Biochemist: How does a binder grip a surface where greasy side chains lie among charges of both signs and exposed backbone? That is the problem posed by this site on a helix-turn-helix type 11 domain-containing protein from Comamonas.

The target sequence is: MTISRDTKRKFDLINALCSHEKPTLHVLQETTSIPLQTIKRQIGFLRSDFGMQVRYVRVSGGDRGSNGYYTIDDWGIIDMKNFLKHYGKF

The starting binder, a nanobody, is: QVQLQESGGGLVQPGGSLRLSCAASGSVSDIYRVGWYRQPPGKQREWVATITDEGETKYADSVKGRFAISRDNAKNTVYLQMNDLKPEDTAVYYCNAIRRRGVSWGQGTQVTVSS

In silico complex, binder last:
Amino acid sequence: MTISRDTKRKFDLINALCSHEKPTLHVLQETTSIPLQTIKRQIGFLRSDFGMQVRYVRVSGGDRGSNGYYTIDDWGIIDMKNFLKHYGKF
Amino acid sequence: QVQLQESGGGLVQPGGSLRLSCAASGSVSDIYRVGWYRQPPGKQREWVATITDEGETKYADSVKGRFAISRDNAKNTVYLQMNDLKPEDTAVYYCNAIRRRGVSWGQGTQVTVSS
């Protein structure tokens, strides 16, 4: 299947969010090879473009949010079952 | 909210077998898929097997033919039958559940394969 690089980045992030427990930005970067600042922007697009509820959870002892992690609370308009069936890497 | 609890881990000799359980409680009716993952010592967590609410199964190449995932809906429990265990199967095994409203993870159960 042929999808844009930008779309692939969004899908790779969704896969990483589903396959890691409490993924920090560092874990997401290591998993997807997407630069850190691009990851933050792409998560913003998951929220704005797909209506996904992707929450940042602060971890005690973390300063300025560097040790927090991201979690999917709702898939928005993304059809979860079809996404996982066709694009899931697990 | 869904809570997951793994059990069935332990110490086993090479060639042996274990059955892991992933028991789900809470809002379990909309779980779409349950996956087993493992984290070997000093390595990243890796996917092992998946089962969907329709019974479709998938396996990582490293465990095909040796591991079998199954589901008991009456008990809200997913099992991982692990046969012909090898030292490289040593890891903490985790299950997760994917639902419309999020992803839940268990705390893990240790599997150690050594003679």
């Amino acid at each position: 299947m042929t999808i844009s690089r930008d779309t692939k980045r969004k899908f790779d992030l969704i896969n990483a969010l589903c396959s890691h427990e409490k993924p920090t930005l560092h874990v997401l970067q290591e998993t997807t090879s997407i630069p850190l600042q691009t990851i933050k922007r792409q998560i913003g697009f998951l929220r704005s473009d797909f209506g996904m509820q992707v929450r940042y959870v602060r971890v005690s002892g973390g300063d300025r949010g560097s040790n927090g992690y991201y979690t999917i609370d709702d898939w928005g308009i993304i059809d979860m079952k079809n996404f996982l069936k066709h694009y899931g890497k697990f | 909210q869904v809570q997951l609890q793994e059990s069935g881990g332990g110490l086993v000799q090479p060639g042996g077998s274990l059955r892991l359980s992933c028991a789900a409680s809470g809002s379990v009716s909309d779980i779409y898929r349950v996956g087993w993952y493992r984290q070997p010592p000093g390595k990243q967590r890796e996917w092992v097997a998946t089962i969907t609410d329709e019974g479709e199964t998938k396996y990582a190449d490293s465990v095909k033919g040796r591991f079998a995932i199954s589901r008991d809906n009456a008990k809200n429990t997913v099992y991982l039958q692990m046969n012909d265990l090898k030292p490289e199967d040593t890891a903490v095994y985790y299950c997760n559940a994917i639902r419309r409203r999020g992803v839940s993870w268990g705390q893990g159960t240790q599997v150690t394969v050594s003679s």

Structural biologist: It has to cover the nonpolar patches while finding partners for the polar groups it buries. All structures and effects on binding here are computed, not measured, and reflect how a structure prediction model judges the interface. Numbering runs sequentially along each chain, with no antibody scheme.

At the start, the binder's Tyr32, Arg33, Trp47 and Ile98 cover a patch formed by the target's Met80, Leu84 and Phe90. Binder Tyr37, Asn96, Val103 and Trp105 meet the target's stretch from Cys18 to Glu21. Salt bridges join binder Arg45 to target Glu21 and binder Asp53 to target Lys81.

Biochemist: What does Arg101Lys do in the binder's CDR3 loop?

Structural biologist: It is expected to help, and this mutant becomes the current lead. The arginine only grazes the target's Ile72, Asp73 and Asp74, whereas lysine forms a salt bridge with Asp74. The charge is unchanged, so the shorter side chain probably positions it better. Elsewhere, binder Lys58 gains a hydrogen bond to the backbone of target Phe90.

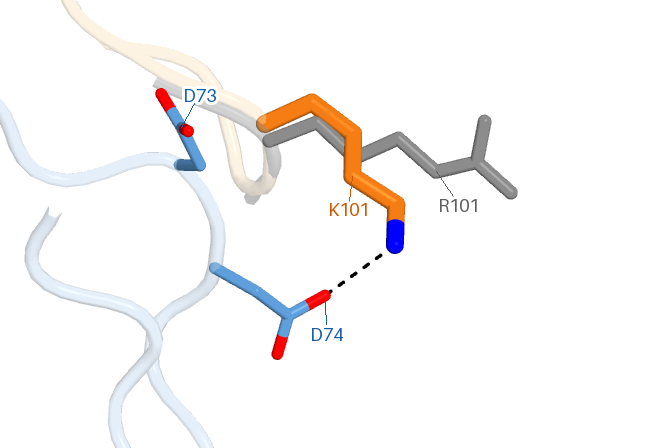
Arg101Lys is shown near target Asp73 and Asp74, with the old side chain gray, the new one orange and target residues blue. Each close-up shows one of several predicted models, with close polar atoms joined by dashes; some don't hold up in repeat predictions, and the text doesn't count them.

Biochemist: Keeping Lys101, what about Val103Ala in the same loop?

Structural biologist: Predicted binding is weaker. Valine rests against target Cys18, while alanine seems too short to reach. Binder Asn96 and Ile98 also lose their contacts with Cys18, and Lys58 loses its hydrogen bond, suggesting that the valine steadies more than its own contact.

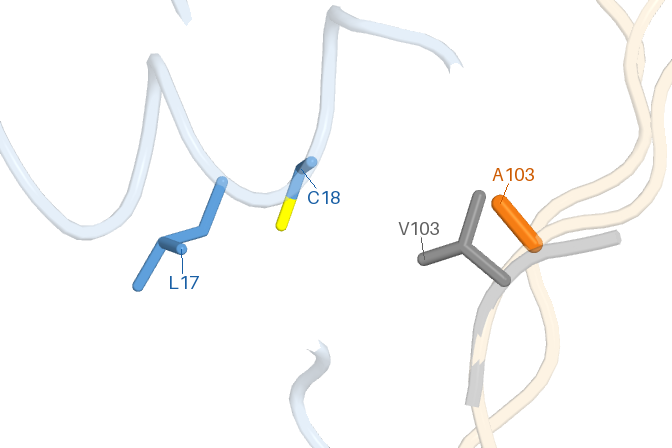
Val103Ala is shown beside target Leu17 and Cys18.

Biochemist: And Arg99Lys, also in CDR3?

Structural biologist: That is a predicted loss. Either side chain merely brushes the target's Trp75 and Met80, so the contacts don't explain the difference.

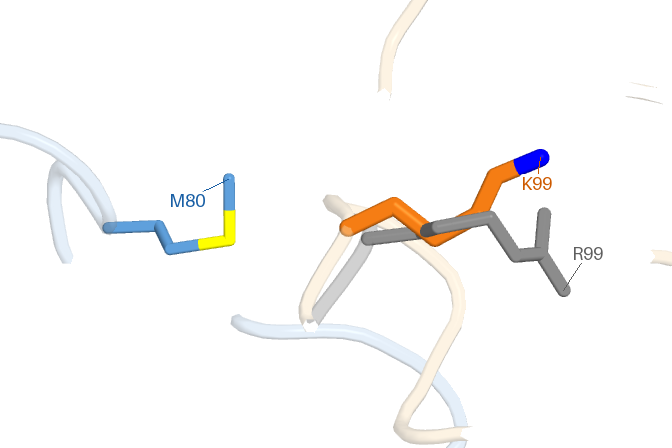
Arg99Lys is shown with target Met80.

Biochemist: How does Arg100Phe fare next door?

Structural biologist: It is expected to hurt badly. Arg100 forms a salt bridge with target Asp74, lies against Trp75 and hydrogen-bonds to the backbone of Gly76 and Ile78. A phenyl ring offers neither charge nor hydrogen-bond donors, which may be why the mutant cannot be placed reliably on the target.

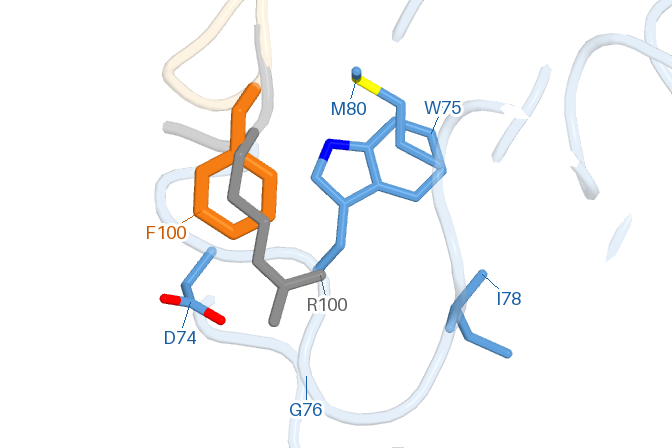
Arg100Phe is shown among target Asp74, Trp75, Gly76, Ile78 and Met80.

Biochemist: What about a smaller, branched residue, with Arg100Val?

Structural biologist: Predicted binding is far weaker, and no dependable arrangement of the complex emerges. Valine lacks both the reach and the polar tip of arginine.

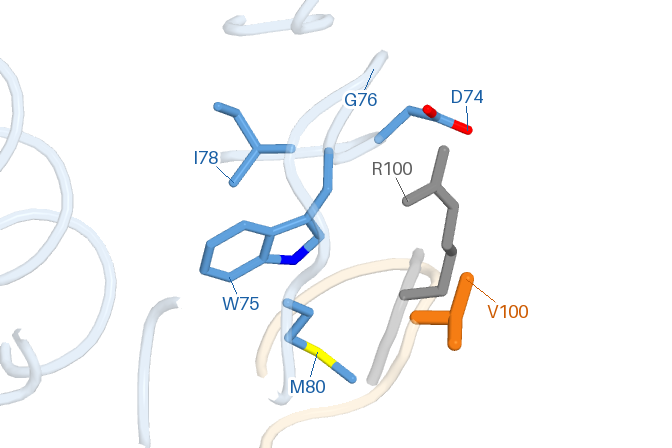
Arg100Val is shown with target Asp74, Trp75, Gly76, Ile78 and Met80.

Biochemist: Over in CDR2, what comes of Asp53Tyr?

Structural biologist: The mutation is expected to hurt. Aspartate pairs with target Lys81, but the neutral tyrosine finds no lasting partner. Binder Glu54 picks up the salt bridge to Lys81, while Lys58 loses its bond to the target backbone, so the rearrangement apparently falls short of compensating.

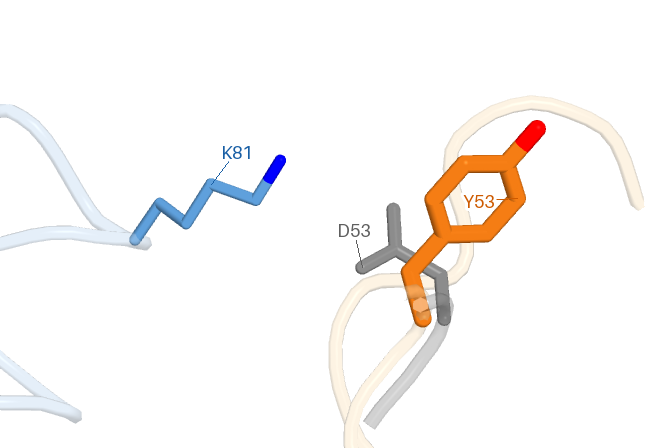
Asp53Tyr is shown beside target Lys81.

Biochemist: Back in CDR3, how does Arg100Leu compare with the current lead?

Structural biologist: It brings a predicted loss, though a milder one than phenylalanine or valine. Leucine skims the target's Asp73, Asp74, Trp75 and Met80 without replacing arginine's salt bridge or backbone bonds. At target Phe90, binder Thr50 gains a contact and Lys58 loses its hydrogen bond.

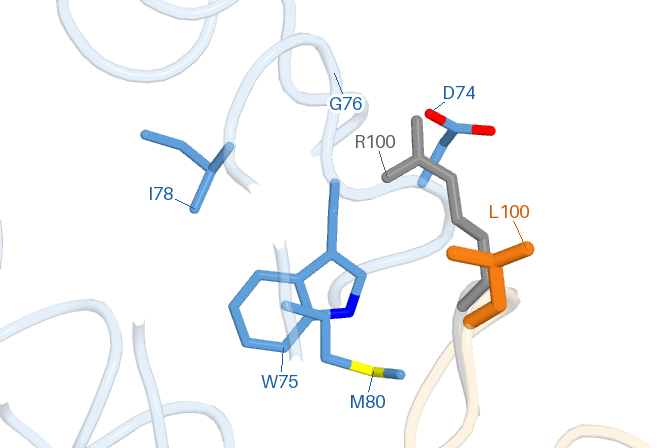
Arg100Leu is shown near target Asp74, Trp75, Gly76, Ile78 and Met80.

Biochemist: What happens with Glu56Asp in CDR2?

Structural biologist: Predicted binding is about the same, so the current lead keeps its glutamate. That residue hardly reaches target Lys85, and the shorter aspartate has no persistent contact. Binder Lys58's hydrogen bond disappears here too, so losing it is not always costly.

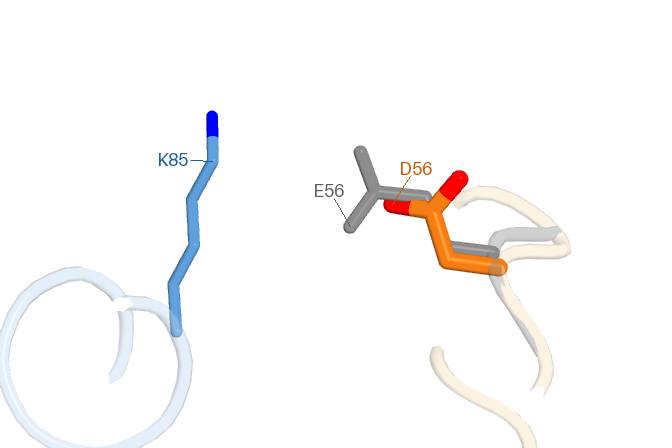
Glu56Asp is shown with target Lys85.

Biochemist: And Gly102Asp in CDR3?

Structural biologist: The predicted loss is large. Glycine sits at the edge of target Ile72 and Asp73, and with aspartate the binder's placement becomes uncertain. Repulsion from Asp73 could contribute, but so could crowding or the loss of glycine's backbone freedom.

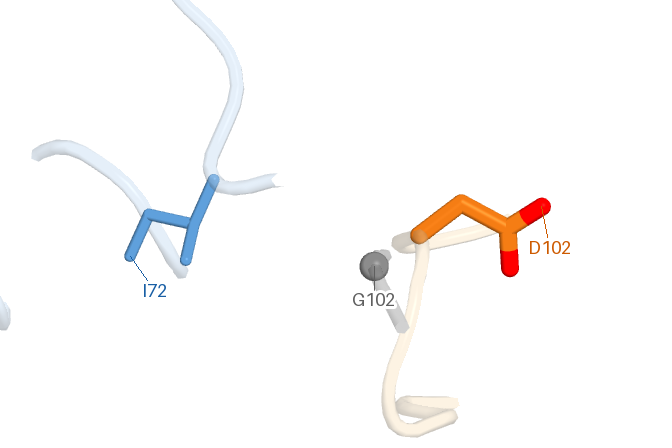
Gly102Asp is shown beside target Ile72.

Biochemist: What does an uncharged residue do there, as in Gly102Tyr?

Structural biologist: It too is expected to hurt severely, again leaving no trustworthy bound structure. Charge alone therefore cannot explain this position, and space or loop shape seems more likely.

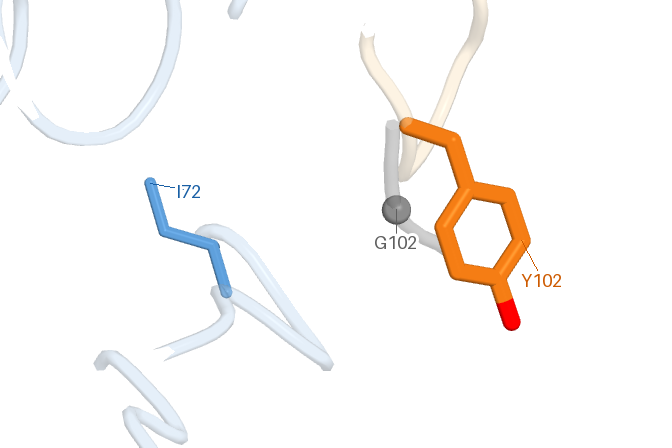
Gly102Tyr is shown with target Ile72.

Biochemist: How about Lys58Ser in CDR2?

Structural biologist: Predicted binding weakens. Lysine donates a hydrogen bond to the backbone of target Phe90, while serine, presumably too short to span the gap, makes no stable contact.

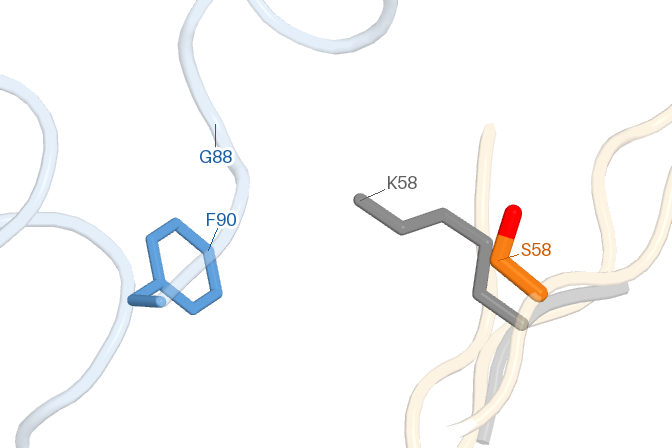
Lys58Ser is shown near target Gly88 and Phe90.

Biochemist: What is the effect of Arg100Ala in CDR3?

Structural biologist: A large predicted loss follows, with no convincing docked position. Alanine is unlikely to clash with anything, so the common problem at this position is probably the removal of arginine's bonds to target Asp74 and the nearby backbone.

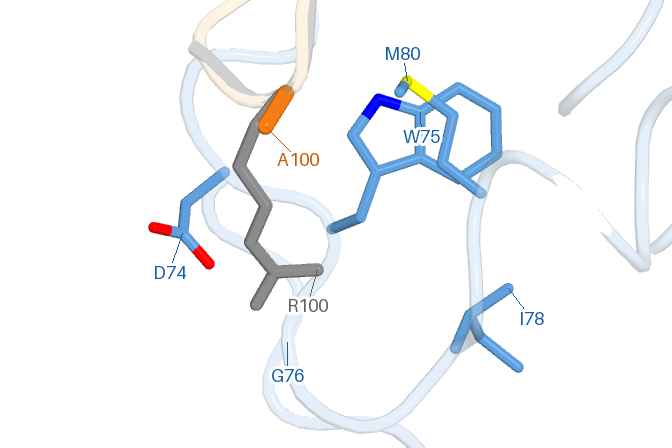
Arg100Ala is shown among target Asp74, Trp75, Gly76, Ile78 and Met80.

Biochemist: And its neighbor, with Arg99Met?

Structural biologist: Predicted binding is essentially unchanged, and the mutation is not kept. Arginine's glancing contacts with target Trp75 and Met80 give way to a hydrogen bond from methionine's backbone to Trp75. Positive charge seems dispensable here, since methionine is tolerated while lysine does worse.

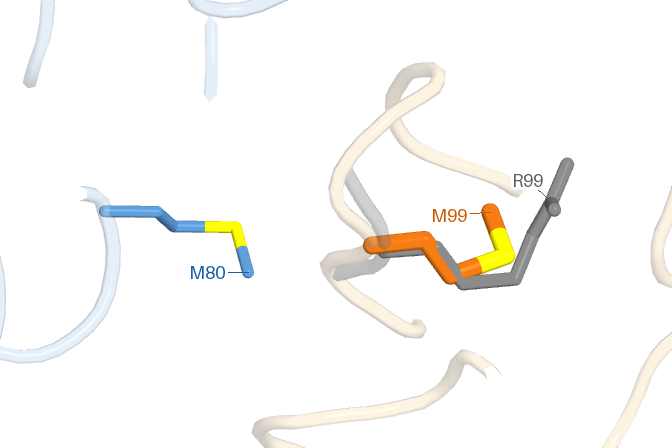
Arg99Met is shown beside target Met80.

Biochemist: Where does Lys58Ala in CDR2 come out?

Structural biologist: Predicted binding is much weaker. The hydrogen bond to target Phe90 goes, as with serine, but binder Tyr32 also parts from target Leu84, and binder Ile98 from Phe90. That loosening over the nonpolar patch may explain the greater cost.

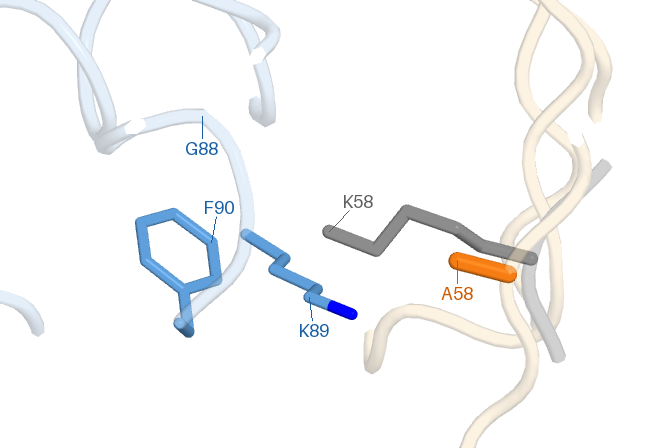
Lys58Ala is shown with target Gly88, Lys89 and Phe90.

Biochemist: In CDR1, what does Tyr32Arg do?

Structural biologist: It is expected to hurt a great deal. Tyrosine lies across the target's Met80, Lys81 and Leu84. Arginine keeps Met80 and Lys81 but loses Leu84, and its positive charge is plausibly unwelcome beside Lys81.

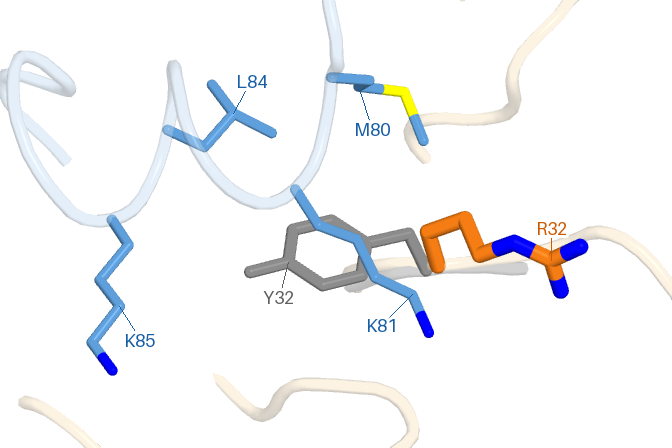
Tyr32Arg is shown near target Met80, Lys81, Leu84 and Lys85.

Biochemist: What about a flexible side chain in CDR3, with Gly102Met?

Structural biologist: That gives a steep predicted loss. Glycine's light contact with target Ile72 and Asp73 is replaced by an uncertain binding position. Acidic, aromatic and flexible residues all fare alike, suggesting that the loop needs glycine's small size or unusual backbone angles.

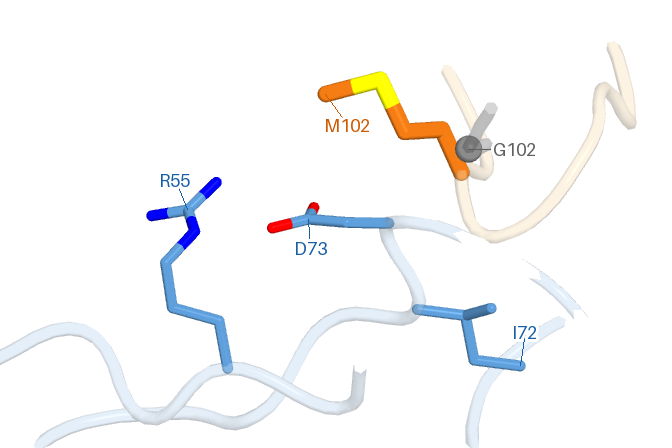
Gly102Met is laid onto the earlier design's pose, near target Arg55, Ile72 and Asp73.

Biochemist: And Val103Ile, one position along?

Structural biologist: Predicted binding is stronger, making this mutant the current lead. Isoleucine rests on target Cys18 as valine does, and its extra carbon may fill the space more snugly. Binder Lys101 also settles against target Asp74, adding close packing to its salt bridge.

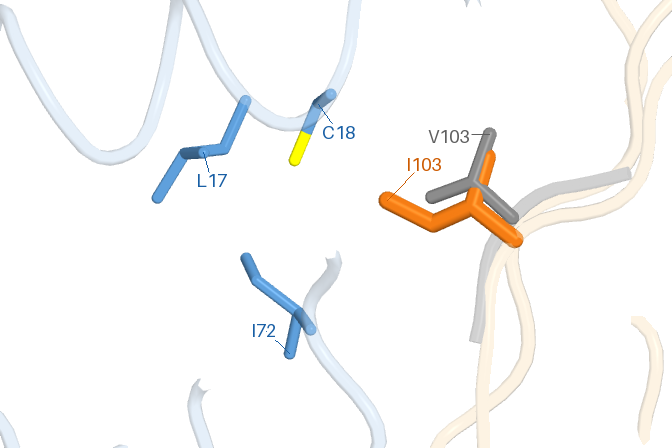
Val103Ile is shown with target Leu17, Cys18 and Ile72.

Biochemist: With Lys101 and Ile103 in place, what does Tyr32Asn do in CDR1?

Structural biologist: It gives a large predicted gain and joins the current lead. Asparagine keeps the contact with target Met80 but gives up Lys81 and Leu84. Binder Arg33 also loses its hydrogen bond to the backbone of target Phe90, and binder Ile98 leaves Leu84. These losses don't explain the gain, though a small neutral residue may let the binder seat more comfortably.

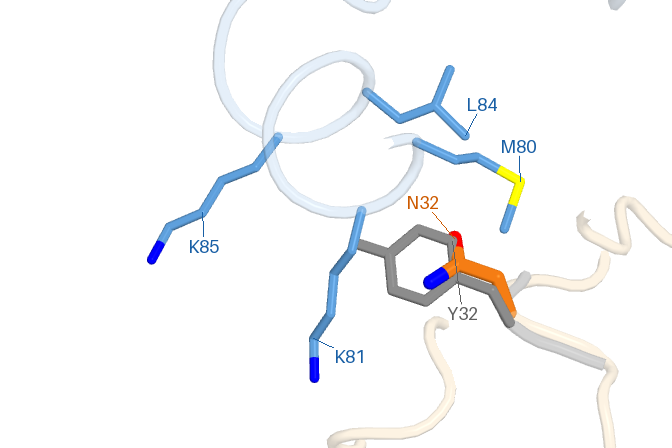
Tyr32Asn is shown beside target Met80, Lys81, Leu84 and Lys85.

Biochemist: On that background, how does Ile103Tyr fare in CDR3?

Structural biologist: Predicted binding is far weaker. Tyrosine still touches target Cys18, adds packing and a hydrogen bond with Thr71, and bonds to the backbone of Leu17 and Ile72. However, binder Ile98 loses its contact with Cys18. The bulky ring may wedge the surfaces out of their better fit despite its new bonds.

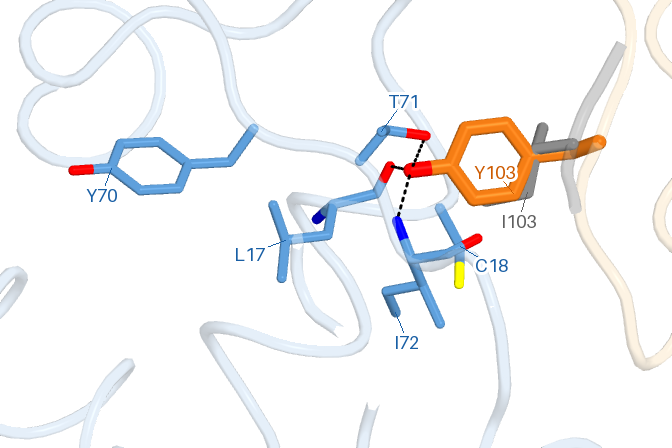
Ile103Tyr is shown among target Leu17, Cys18, Tyr70, Thr71 and Ile72.

Biochemist: Which design comes out best overall?

Structural biologist: The one carrying Tyr32Asn, Arg101Lys and Val103Ile. Its predicted binding is far stronger than the starting design's, and its interface is modelled with confidence.

Its sequence is: QVQLQESGGGLVQPGGSLRLSCAASGSVSDINRVGWYRQPPGKQREWVATITDEGETKYADSVKGRFAISRDNAKNTVYLQMNDLKPEDTAVYYCNAIRRKGISWGQGTQVTVSS

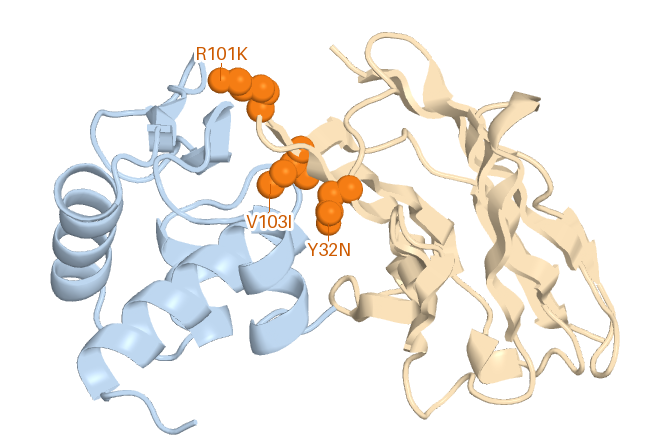
The final complex is shown with the target pale blue, the binder pale orange and the side chains changed by Tyr32Asn, Arg101Lys and Val103Ile as orange spheres.

Biochemist: So what does this target want from a binder?

Structural biologist: The predictions favor positive charges facing target Asp74: an arginine at binder position 100, which also bonds to the backbone of target Gly76, and a lysine at 101. They favor glycine at 102, a medium-sized branched hydrophobe at 103 against target Cys18, and small, neutral asparagine at 32 beside target Met80. In CDR2, they favor a long lysine at 58 reaching the backbone of target Phe90, and an acid near target Lys81, a role held by Asp53 at the start and Glu54 in the final design.

Other modelled contacts are untested by mutation. Binder Arg33, Trp47 and Ile98 surround target Phe90, binder Tyr37, Arg45, Asn96 and Trp105 hold the target's Cys18 to Glu21 stretch, and binder Gln44 bonds to target Glu30.

In the binder, the predictions argue against nonpolar replacements at 100, side chains at 102, short residues at 58, tyrosine at 53, lysine at 99 and arginine at 32. At 103, they disfavor both tiny alanine and bulky tyrosine, so fit appears to matter more than added contacts.